User: What chemical problem does this site on Cucurbita Cu-Zn superoxide dismutase pose for a binder?

Reply: It mixes nonpolar side chains on strands with loops rich in aspartate. A binder has to cover the greasy patches without stranding charged groups away from water or a partner. All structures and binding outcomes here come from computation, not measurement.

User: I have a target and a 66-residue minibinder.

Target: MVKAVAVLESNQGVKGTVFFNQNGNGPTTVRGNISGLIPGLHGFHVHALGDTTNGCSSTGPHFNPEGKDHGAPDDENRHVGDLGNLVAGDDGTATFSIIDKQISLVGPNSVLGRSIVVHADPDDLGRGQTELSLTTGNAGERIACGVIGLQE

Starting binder: SLEEEIYLIADYIYQFYKDKNPKEAVEEFIKRYPSIVRRILEKYGLSEDEIIELLAKELEEIKLRQ

Co-folded model of the target and the binder:
């Protein structure tokens, strides 16, 4: 079993920790608790770089090693980093456990050392009206992010 | 649009409740996130029964495409 963790940093009061667990080369469980969110849907993605030298702006695009368009988590045509939306309730908290088949902590497309990013707005899952739907999902500002590091 | 908002919520429900009966999964979401559902009902002039029907139908379609 490989374990990883990202501790979120934010200049907007968003706090949380995201845990990753994977057995062998099976599906990866991505789970966490994030607070300080505006109630509603928030785009949630692995971005290519664990570079937080300019806050979340320096984390690069969605992690997309296969060169595909942006999509929903259950789409065949998606970025590897495309984890869909989190839902924050009235208390501003999103509590989640995602089982994903494309995220991996092993092999050449490992997400270790990359970043997890929470967005201000809903991800349109590649079904929006503009060209940005196929790249960013129109999820807006990157309001919190953390580098994905190994955990014991 | 209503269709877009229904799709996003149904996709979320599929990810977290995919092994449940669609109507049961939708009802659990509404119980957990009543304010999100109420905003949609008010915005589009729908009853709770109508939103349950729309979400359950979309969830069934998402499952069939898998």
């Amino acid at each position: 079993m490989v374990k990883a963790v990202a501790v979120l940093e934010s200049n907007q009061g968003v706090k949380g920790t995201v845990f990753f667990n994977q057995n062998g080369n099976g599906p990866t469980t991505v789970r966490g608790n994030i607070s300080g969110l505006i109630p509603g849907l928030h785009g949630f993605h692995v971005h290519a770089l664990g570079d937080t030298t300019n806050g979340c702006s320096s984390t690069g695009p969605h992690f997309n090693p296969e060169g595909k368009d942006h999509g929903a988590p259950d789409d065949e045509n998606r970025h590897v980093g495309d984890l869909g939306n989190l839902v924050a309730g009235d208390d501003g908290t999103a509590t989640f456990s995602i089982i994903d088949k494309q995220i991996s902590l092993v092999g050449p497309n490992s997400v270790l050392g990359r970043s997890i990013v929470v967005h201000a707005d809903p991800d349109d899952l590649g079904r929006g009206q503009t060209e940005l739907s196929l790249t960013t999902g129109n999820a807006g500002e990157r309001i919190a992010c953390g580098v994905i590091g190994l955990q014991e | 649009s209503l269709e877009e908002e229904i799709y996003l919520i149904a996709d979320y429900i599929y990810q977290f409740y995919k092994d449940k009966n669609p109507k049961e999964a939708v009802e659990e979401f509404i119980k957990r996130y009543p304010s999100i559902v109420r905003r949609i009902l008010e915005k589009y002039g729908l009853s709770e029964d109508e939103i349950i029907e729309l979400l359950a139908k979309e969830l069934e379609e998402i499952k069939l495409r898998q």

The first round mutates the binder with E4S+F16W. What happens?

Reply: Binder Glu4 grazes target Arg127 and Gln129, while Phe16 lies against target Phe96, Ser97 and Ile98. Predicted binding is reduced. Ser4 holds no steady contact, and Trp16 trades target Ile98 for Thr95. Either change could be responsible.

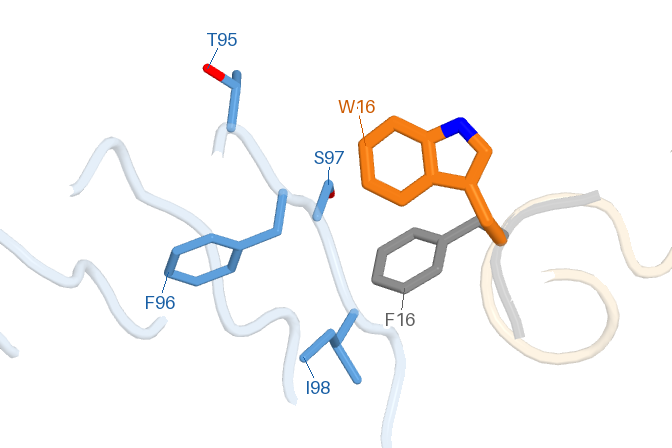
F16W beside target Thr95, Phe96, Ser97 and Ile98, with the old side chain gray, the new one orange and target residues blue. These views use one predicted model apiece and draw its polar contacts as dashes; the text counts only contacts that most of the models share.

User: What about E4K+Y12E+Q15N+Y33W?

Reply: Besides Glu4, this replaces Tyr12 on target Leu86 and Val87, Gln15 on target Pro73, and Tyr33 on target Val87 and Gly89. Predicted binding is sharply reduced, and no reliable binding arrangement emerges. Putting a charge against nonpolar residues may be costly, but the mutations cannot be separated.

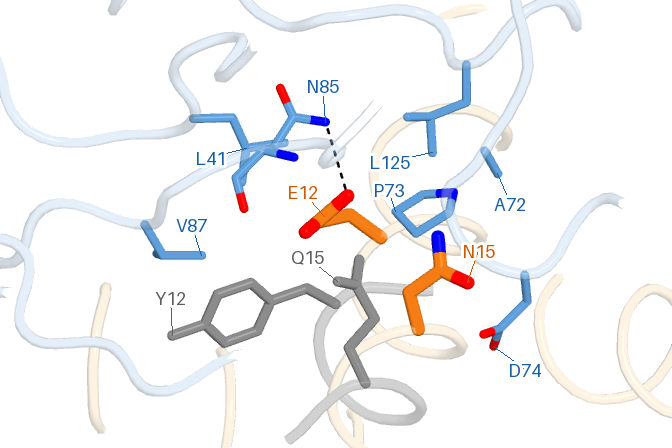
Q15N and Y12E near target Pro73, Asp74, Asn85 and Val87.

User: And Y33W+S35H?

Reply: Binder Tyr33 covers target Val87 and Gly89, and Ser35 hydrogen-bonds to target Asp90. Again predicted binding is greatly reduced, with the binder's placement uncertain. Larger rings may not fit here. The starting design remains the running best.

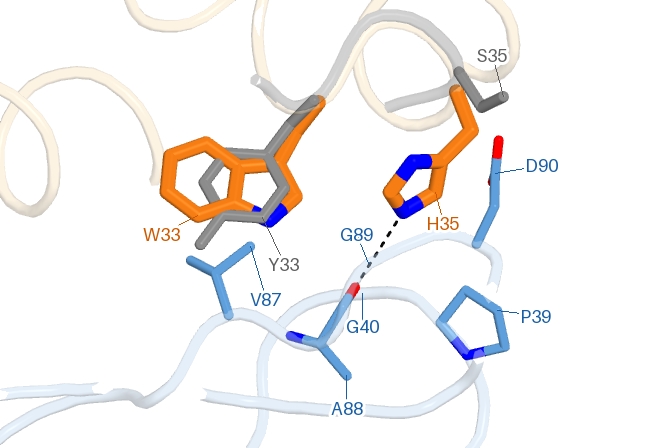
Y33W and S35H near target Val87, Gly89 and Asp90.

User: What does E4T do alone?

Reply: It replaces the glutamate that brushes target Arg127 and Gln129. The result is reduced predicted binding. Thr4 only skims Arg127, so a short polar group probably gives up reach and charge attraction for little return.

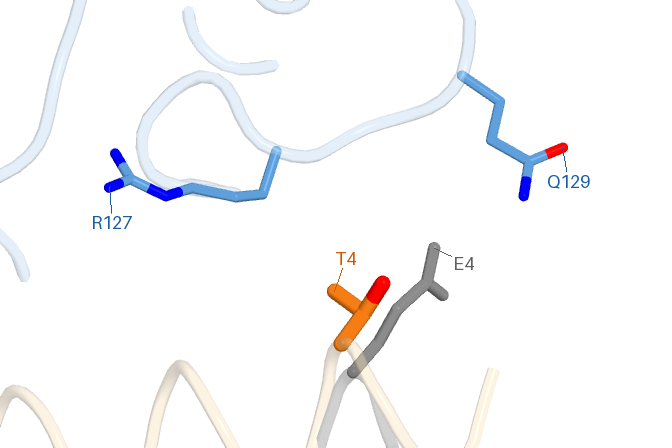
E4T beside target Arg127 and Gln129.

User: How about E4L+K18R?

Reply: Binder Glu4 has those same light contacts, and Lys18 has no steady partner. Predicted binding is greatly improved, making this the running best. Leu4 rests against target Asp124 and Arg127, and Arg18 forms a salt bridge with target Asp74. Leucine plausibly covers the carbon portions of those charged side chains, though either mutation could supply the gain.

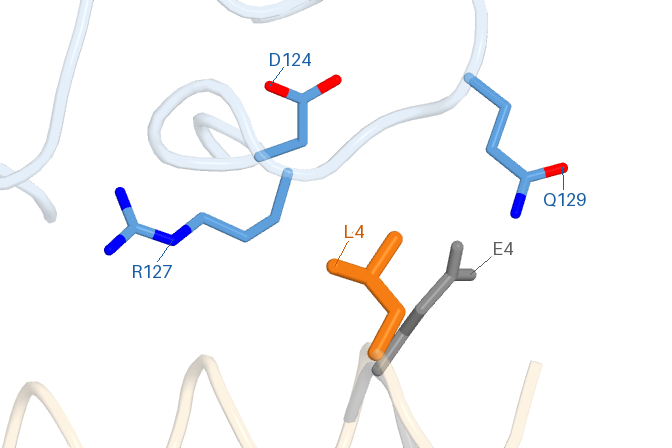
E4L beside target Asp124, Arg127 and Gln129.

User: From there, D11M+R18W?

Reply: Binder Asp11 touches target Leu125, and Arg18 pairs with target Asp74. This pair of mutations leaves predicted binding reduced. Met11 reaches target Pro73, Asp74 and Leu125, but Trp18 finds no lasting contact. Losing the salt bridge may outweigh the added packing.

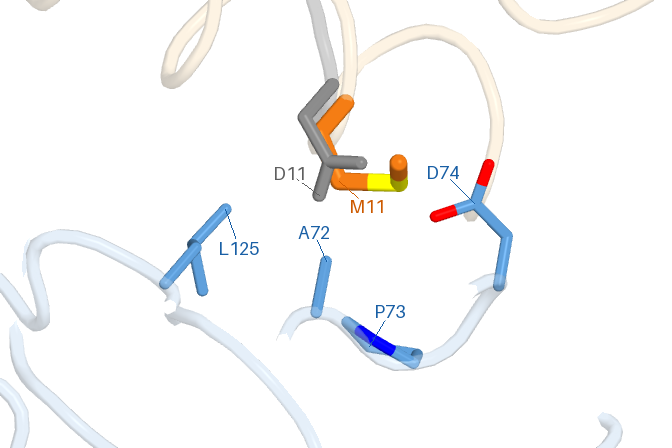
D11M near target Ala72, Pro73, Asp74 and Leu125.

User: What happens with Y7Q?

Reply: Binder Tyr7 lies against target Leu125 and Arg127 and hydrogen-bonds to the arginine. Predicted binding is reduced. Gln7 only grazes Arg127, suggesting that a flexible amide cannot replace a broad ring carrying a hydroxyl.

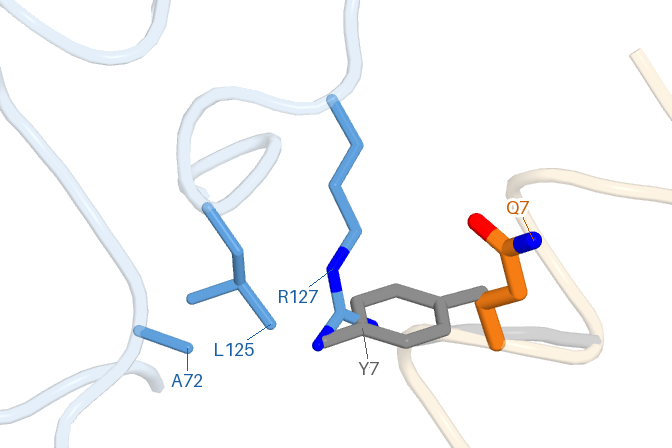
Y7Q near target Ala72, Leu125 and Arg127.

User: And Y14V?

Reply: Binder Tyr14 rests on target Asp74. With valine, predicted binding is reduced. Val14 keeps no steady contact, probably because it is too short to reach that loop.

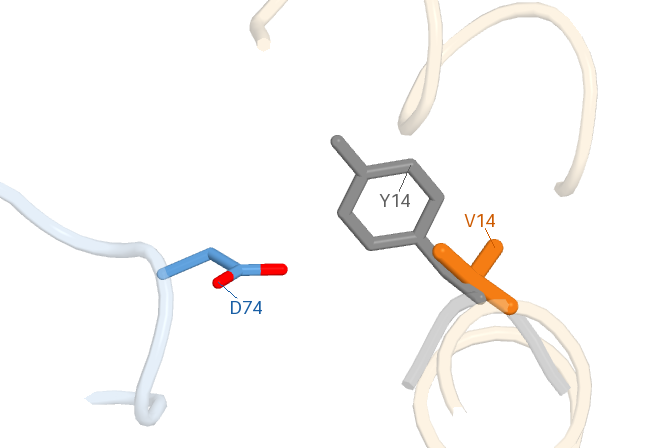
Y14V beside target Asp74.

User: What about L4W+Y7M?

Reply: Binder Leu4 covers target Asp124 and Arg127, next to Tyr7 on target Leu125 and Arg127. Predicted binding is reduced by a wide margin. Trp4 adds target Gly128, while Met7 touches only Arg127 and makes no hydrogen bond. That fits a need for the tyrosine, although tryptophan's bulk may also hurt.

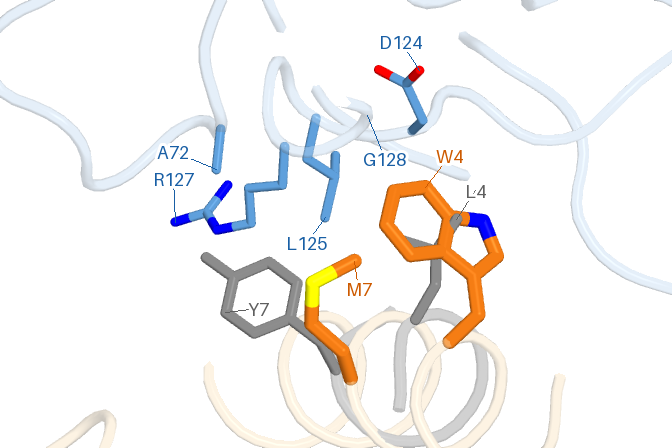
Y7M and L4W near target Asp124, Leu125, Arg127 and Gly128.

User: How does L4R+Q15D+F16N+Q66R fare?

Reply: In the running best, Leu4 sits on target Asp124 and Arg127, Gln15 hydrogen-bonds to target Asp74, Phe16 meets target Phe96 and Ile98, and Gln66 touches Asp74. Predicted binding is strongly reduced. Arg66 gains a salt bridge to Asp74, but binder Arg4, Asp15 and Asn16 make only glancing contacts. Lost packing and an acid placed near Asp74 are plausible costs.

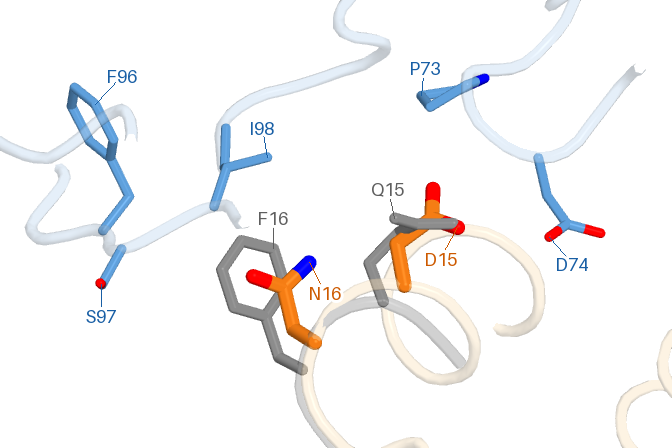
F16N and Q15D near target Pro73, Asp74, Ser97 and Ile98.

User: And Q15N+F16P+R18V+I36Y?

Reply: Binder Gln15 and Arg18 engage target Asp74, Phe16 covers target Phe96 and Ile98, and Ile36 touches target Gly40. Predicted binding is essentially unchanged, so the running best stays. Asn15 and Val18 lose steady contact and Pro16 merely brushes Asp74, while Tyr36 adds target Leu41. Elsewhere, binder Tyr17 meets target Ile99, and binder Arg32 and Gln66 hydrogen-bond to the backbone of target Thr95 and Asp74, respectively. These gains may offset the losses.

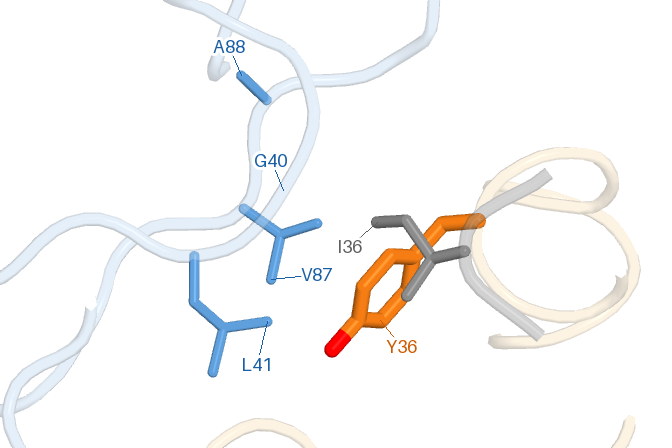
I36Y near target Gly40, Leu41, Val87 and Ala88.

User: What does L8Y+I36F do?

Reply: Binder Leu8 nestles against target Leu41, Asp124 and Leu125, and Ile36 against target Gly40. Predicted binding is heavily reduced, with no dependable model of the complex. Since position 36 took a ring in the previous round, crowding at position 8 is the likelier explanation, though untested alone.

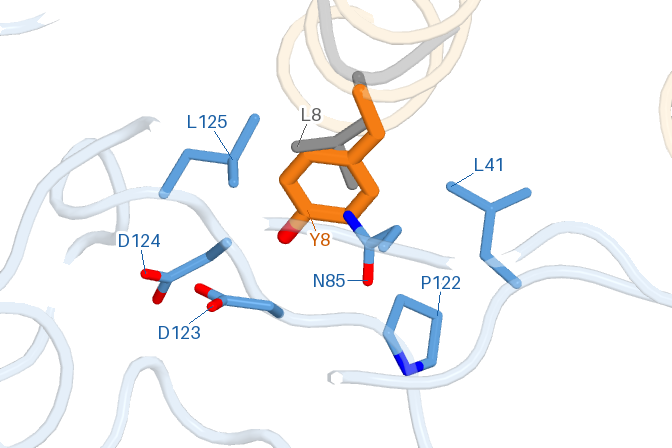
L8Y near target Leu41, Pro122, Asp124 and Leu125.

User: How about F16N+Q66N?

Reply: Binder Phe16 lies on target Phe96 and Ile98, and Gln66 on target Asp74. Predicted binding stays about level, and neither mutation is kept. Asn16 just grazes target Ser97, while Asn66 still touches Asp74. The ring at position 16 appears dispensable.

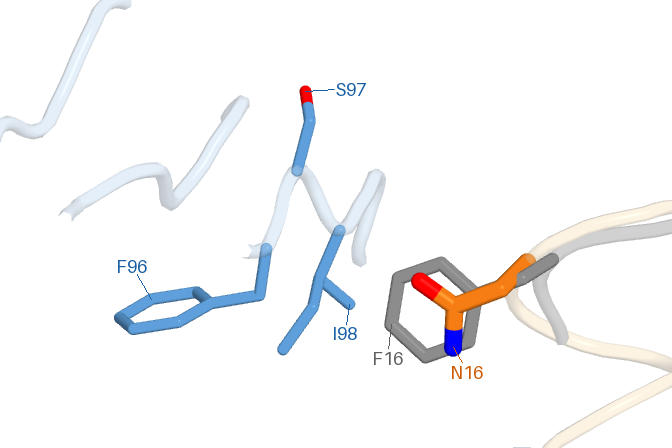
F16N beside target Phe96, Ser97 and Ile98.

User: And F16L+R18K?

Reply: This changes the same phenylalanine, along with the arginine paired with target Asp74. Predicted binding is much reduced. Leu16 has no steady contact, and Lys18 only brushes target Asp74 and Ile99. Keeping the charge does not preserve the salt bridge. The contacts don't fully explain the drop, since Q15N+F16P+R18V+I36Y tolerates similar losses.

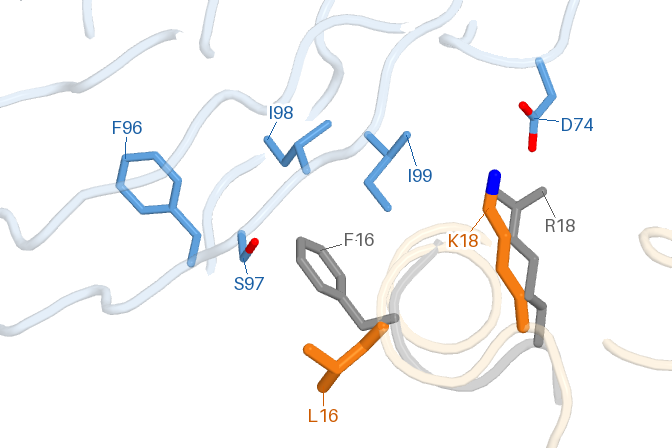
F16L and R18K near target Asp74, Phe96, Ile98 and Ile99.

User: What happens with L8M?

Reply: Binder Leu8 contacts target Leu41, Asp124 and Leu125. Predicted binding is improved, and this becomes the running best. Met8 lies against target Pro122 and Asp124, while binder Ile9 picks up Leu41. An unbranched, flexible side chain may let the helix settle more comfortably.

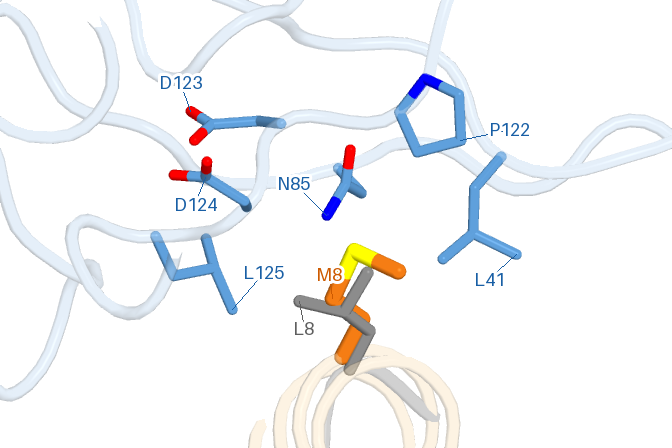
L8M near target Leu41, Pro122, Asp124 and Leu125.

User: On that design, Y14F+F16N+R18Y+I36L?

Reply: Binder Tyr14 and Arg18 engage target Asp74, Phe16 touches target Phe96 and Ile98, and Ile36 meets target Gly40. Together they give improved predicted binding, and all are carried forward. Phe14 stays on Asp74, Asn16 hydrogen-bonds to the backbone of target Ser97, Tyr18 covers target Ile99, and Leu36 reaches target Leu41. Binder Tyr7 adds target Ala72 and a hydrogen bond to Asp74, while Met8 takes over Leu41 from Ile9. The new contacts probably make up for the salt bridge, but no single mutation can be credited.

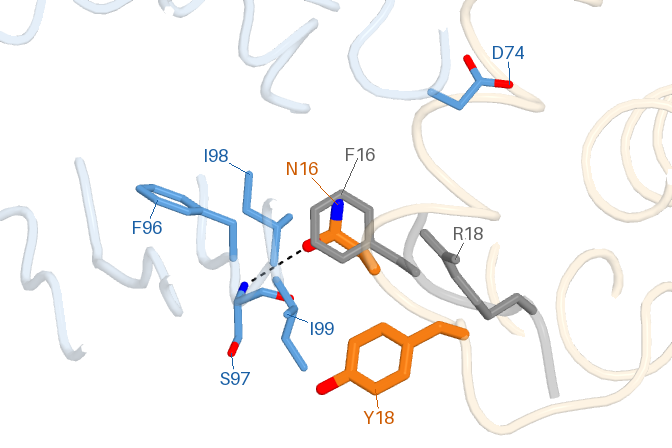
F16N and R18Y near target Asp74, Ser97, Ile98 and Ile99.

User: What about D11T+K23Q?

Reply: Binder Asp11 touches target Leu125 and sits near the like charge of target Asp74, whereas Lys23 has no steady contact. Predicted binding is improved, giving a new running best. Thr11 meets target Pro73 and Leu125, and Gln23 remains unengaged. Binder Gln15 gains a hydrogen bond to the backbone of target Leu83, Met8 leaves target Pro122, and binder Arg65 is no longer close to target Arg127. Relief of charge repulsion is a likely reason, although D11T is not tested alone.

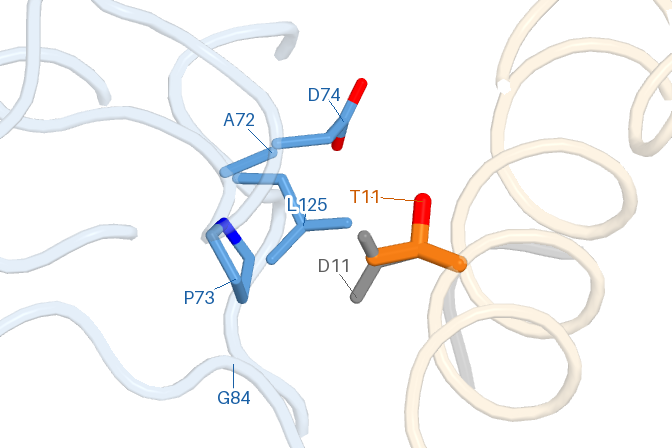
D11T near target Pro73, Asp74 and Leu125.

User: And Y12F+F14P+R32M+R65Q?

Reply: Binder Tyr12 covers target Leu86 and Val87, Phe14 rests on target Asp74, Arg32 grazes target Gly89 and Thr93, and Arg65 forms a salt bridge with Asp74. Predicted binding is severely reduced. Phe12 keeps only Val87, the other mutated residues lose steady contact, and binder Thr11 and Gln15 leave target Pro73. Proline may distort the helix, compounding the lost salt bridge.

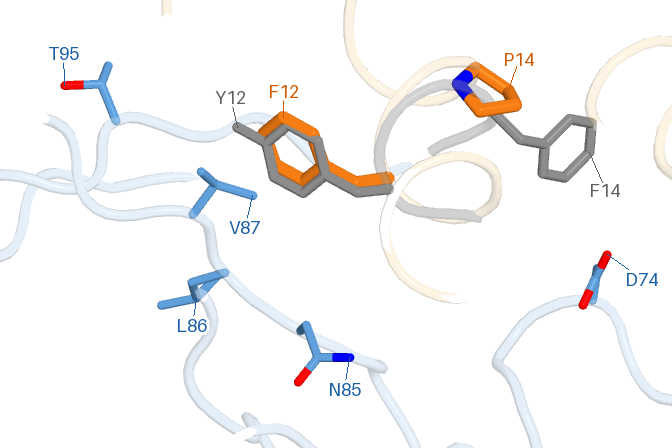
Y12F and F14P near target Asp74, Leu86 and Val87.

User: Which design comes out best overall?

Reply: The one completed by D11T+K23Q. It carries E4L+L8M+D11T+Y14F+F16N+K18Y+K23Q+I36L relative to the start, with greatly improved predicted binding and a confidently modelled interface.

Final binder: SLELEIYMIATYIFQNYYDKNPQEAVEEFIKRYPSLVRRILEKYGLSEDEIIELLAKELEEIKLRQ

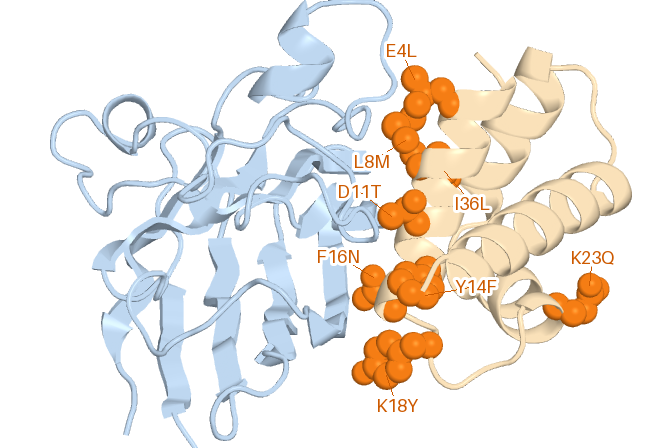
The whole final complex, with the target pale blue, the binder pale orange and side chains that differ from the start as orange spheres.

User: So what does this target want from a binder?

Reply: The predictions favor an interface carried mainly by the binder's first helix. Against the target's Asp124, Leu125 and Arg127 loop, they favor leucine at binder position 4, tyrosine at 7 and flexible methionine at 8, which also reaches target Leu41. Near target Pro73 and Asp74, they favor small, neutral threonine at 11, an aromatic ring at 14, glutamine at 15 and arginine at 65.

Along the target's strands, the best design has Tyr12 and Tyr33 on target Val87, Asn16 bonding to the backbone of target Ser97, Tyr18 on target Ile99 and Leu36 on target Leu41. Binder Ser35 bonds to the loop residue Asp90 of the target. Many of these preferences rest on combined mutations and are less certain.

The predictions argue against short polar residues at binder position 4 and against removing the rings at 7 or 14. More tentatively, they disfavor added bulk at 8, 33 or 35 and acidic side chains at 11, 12 or 15.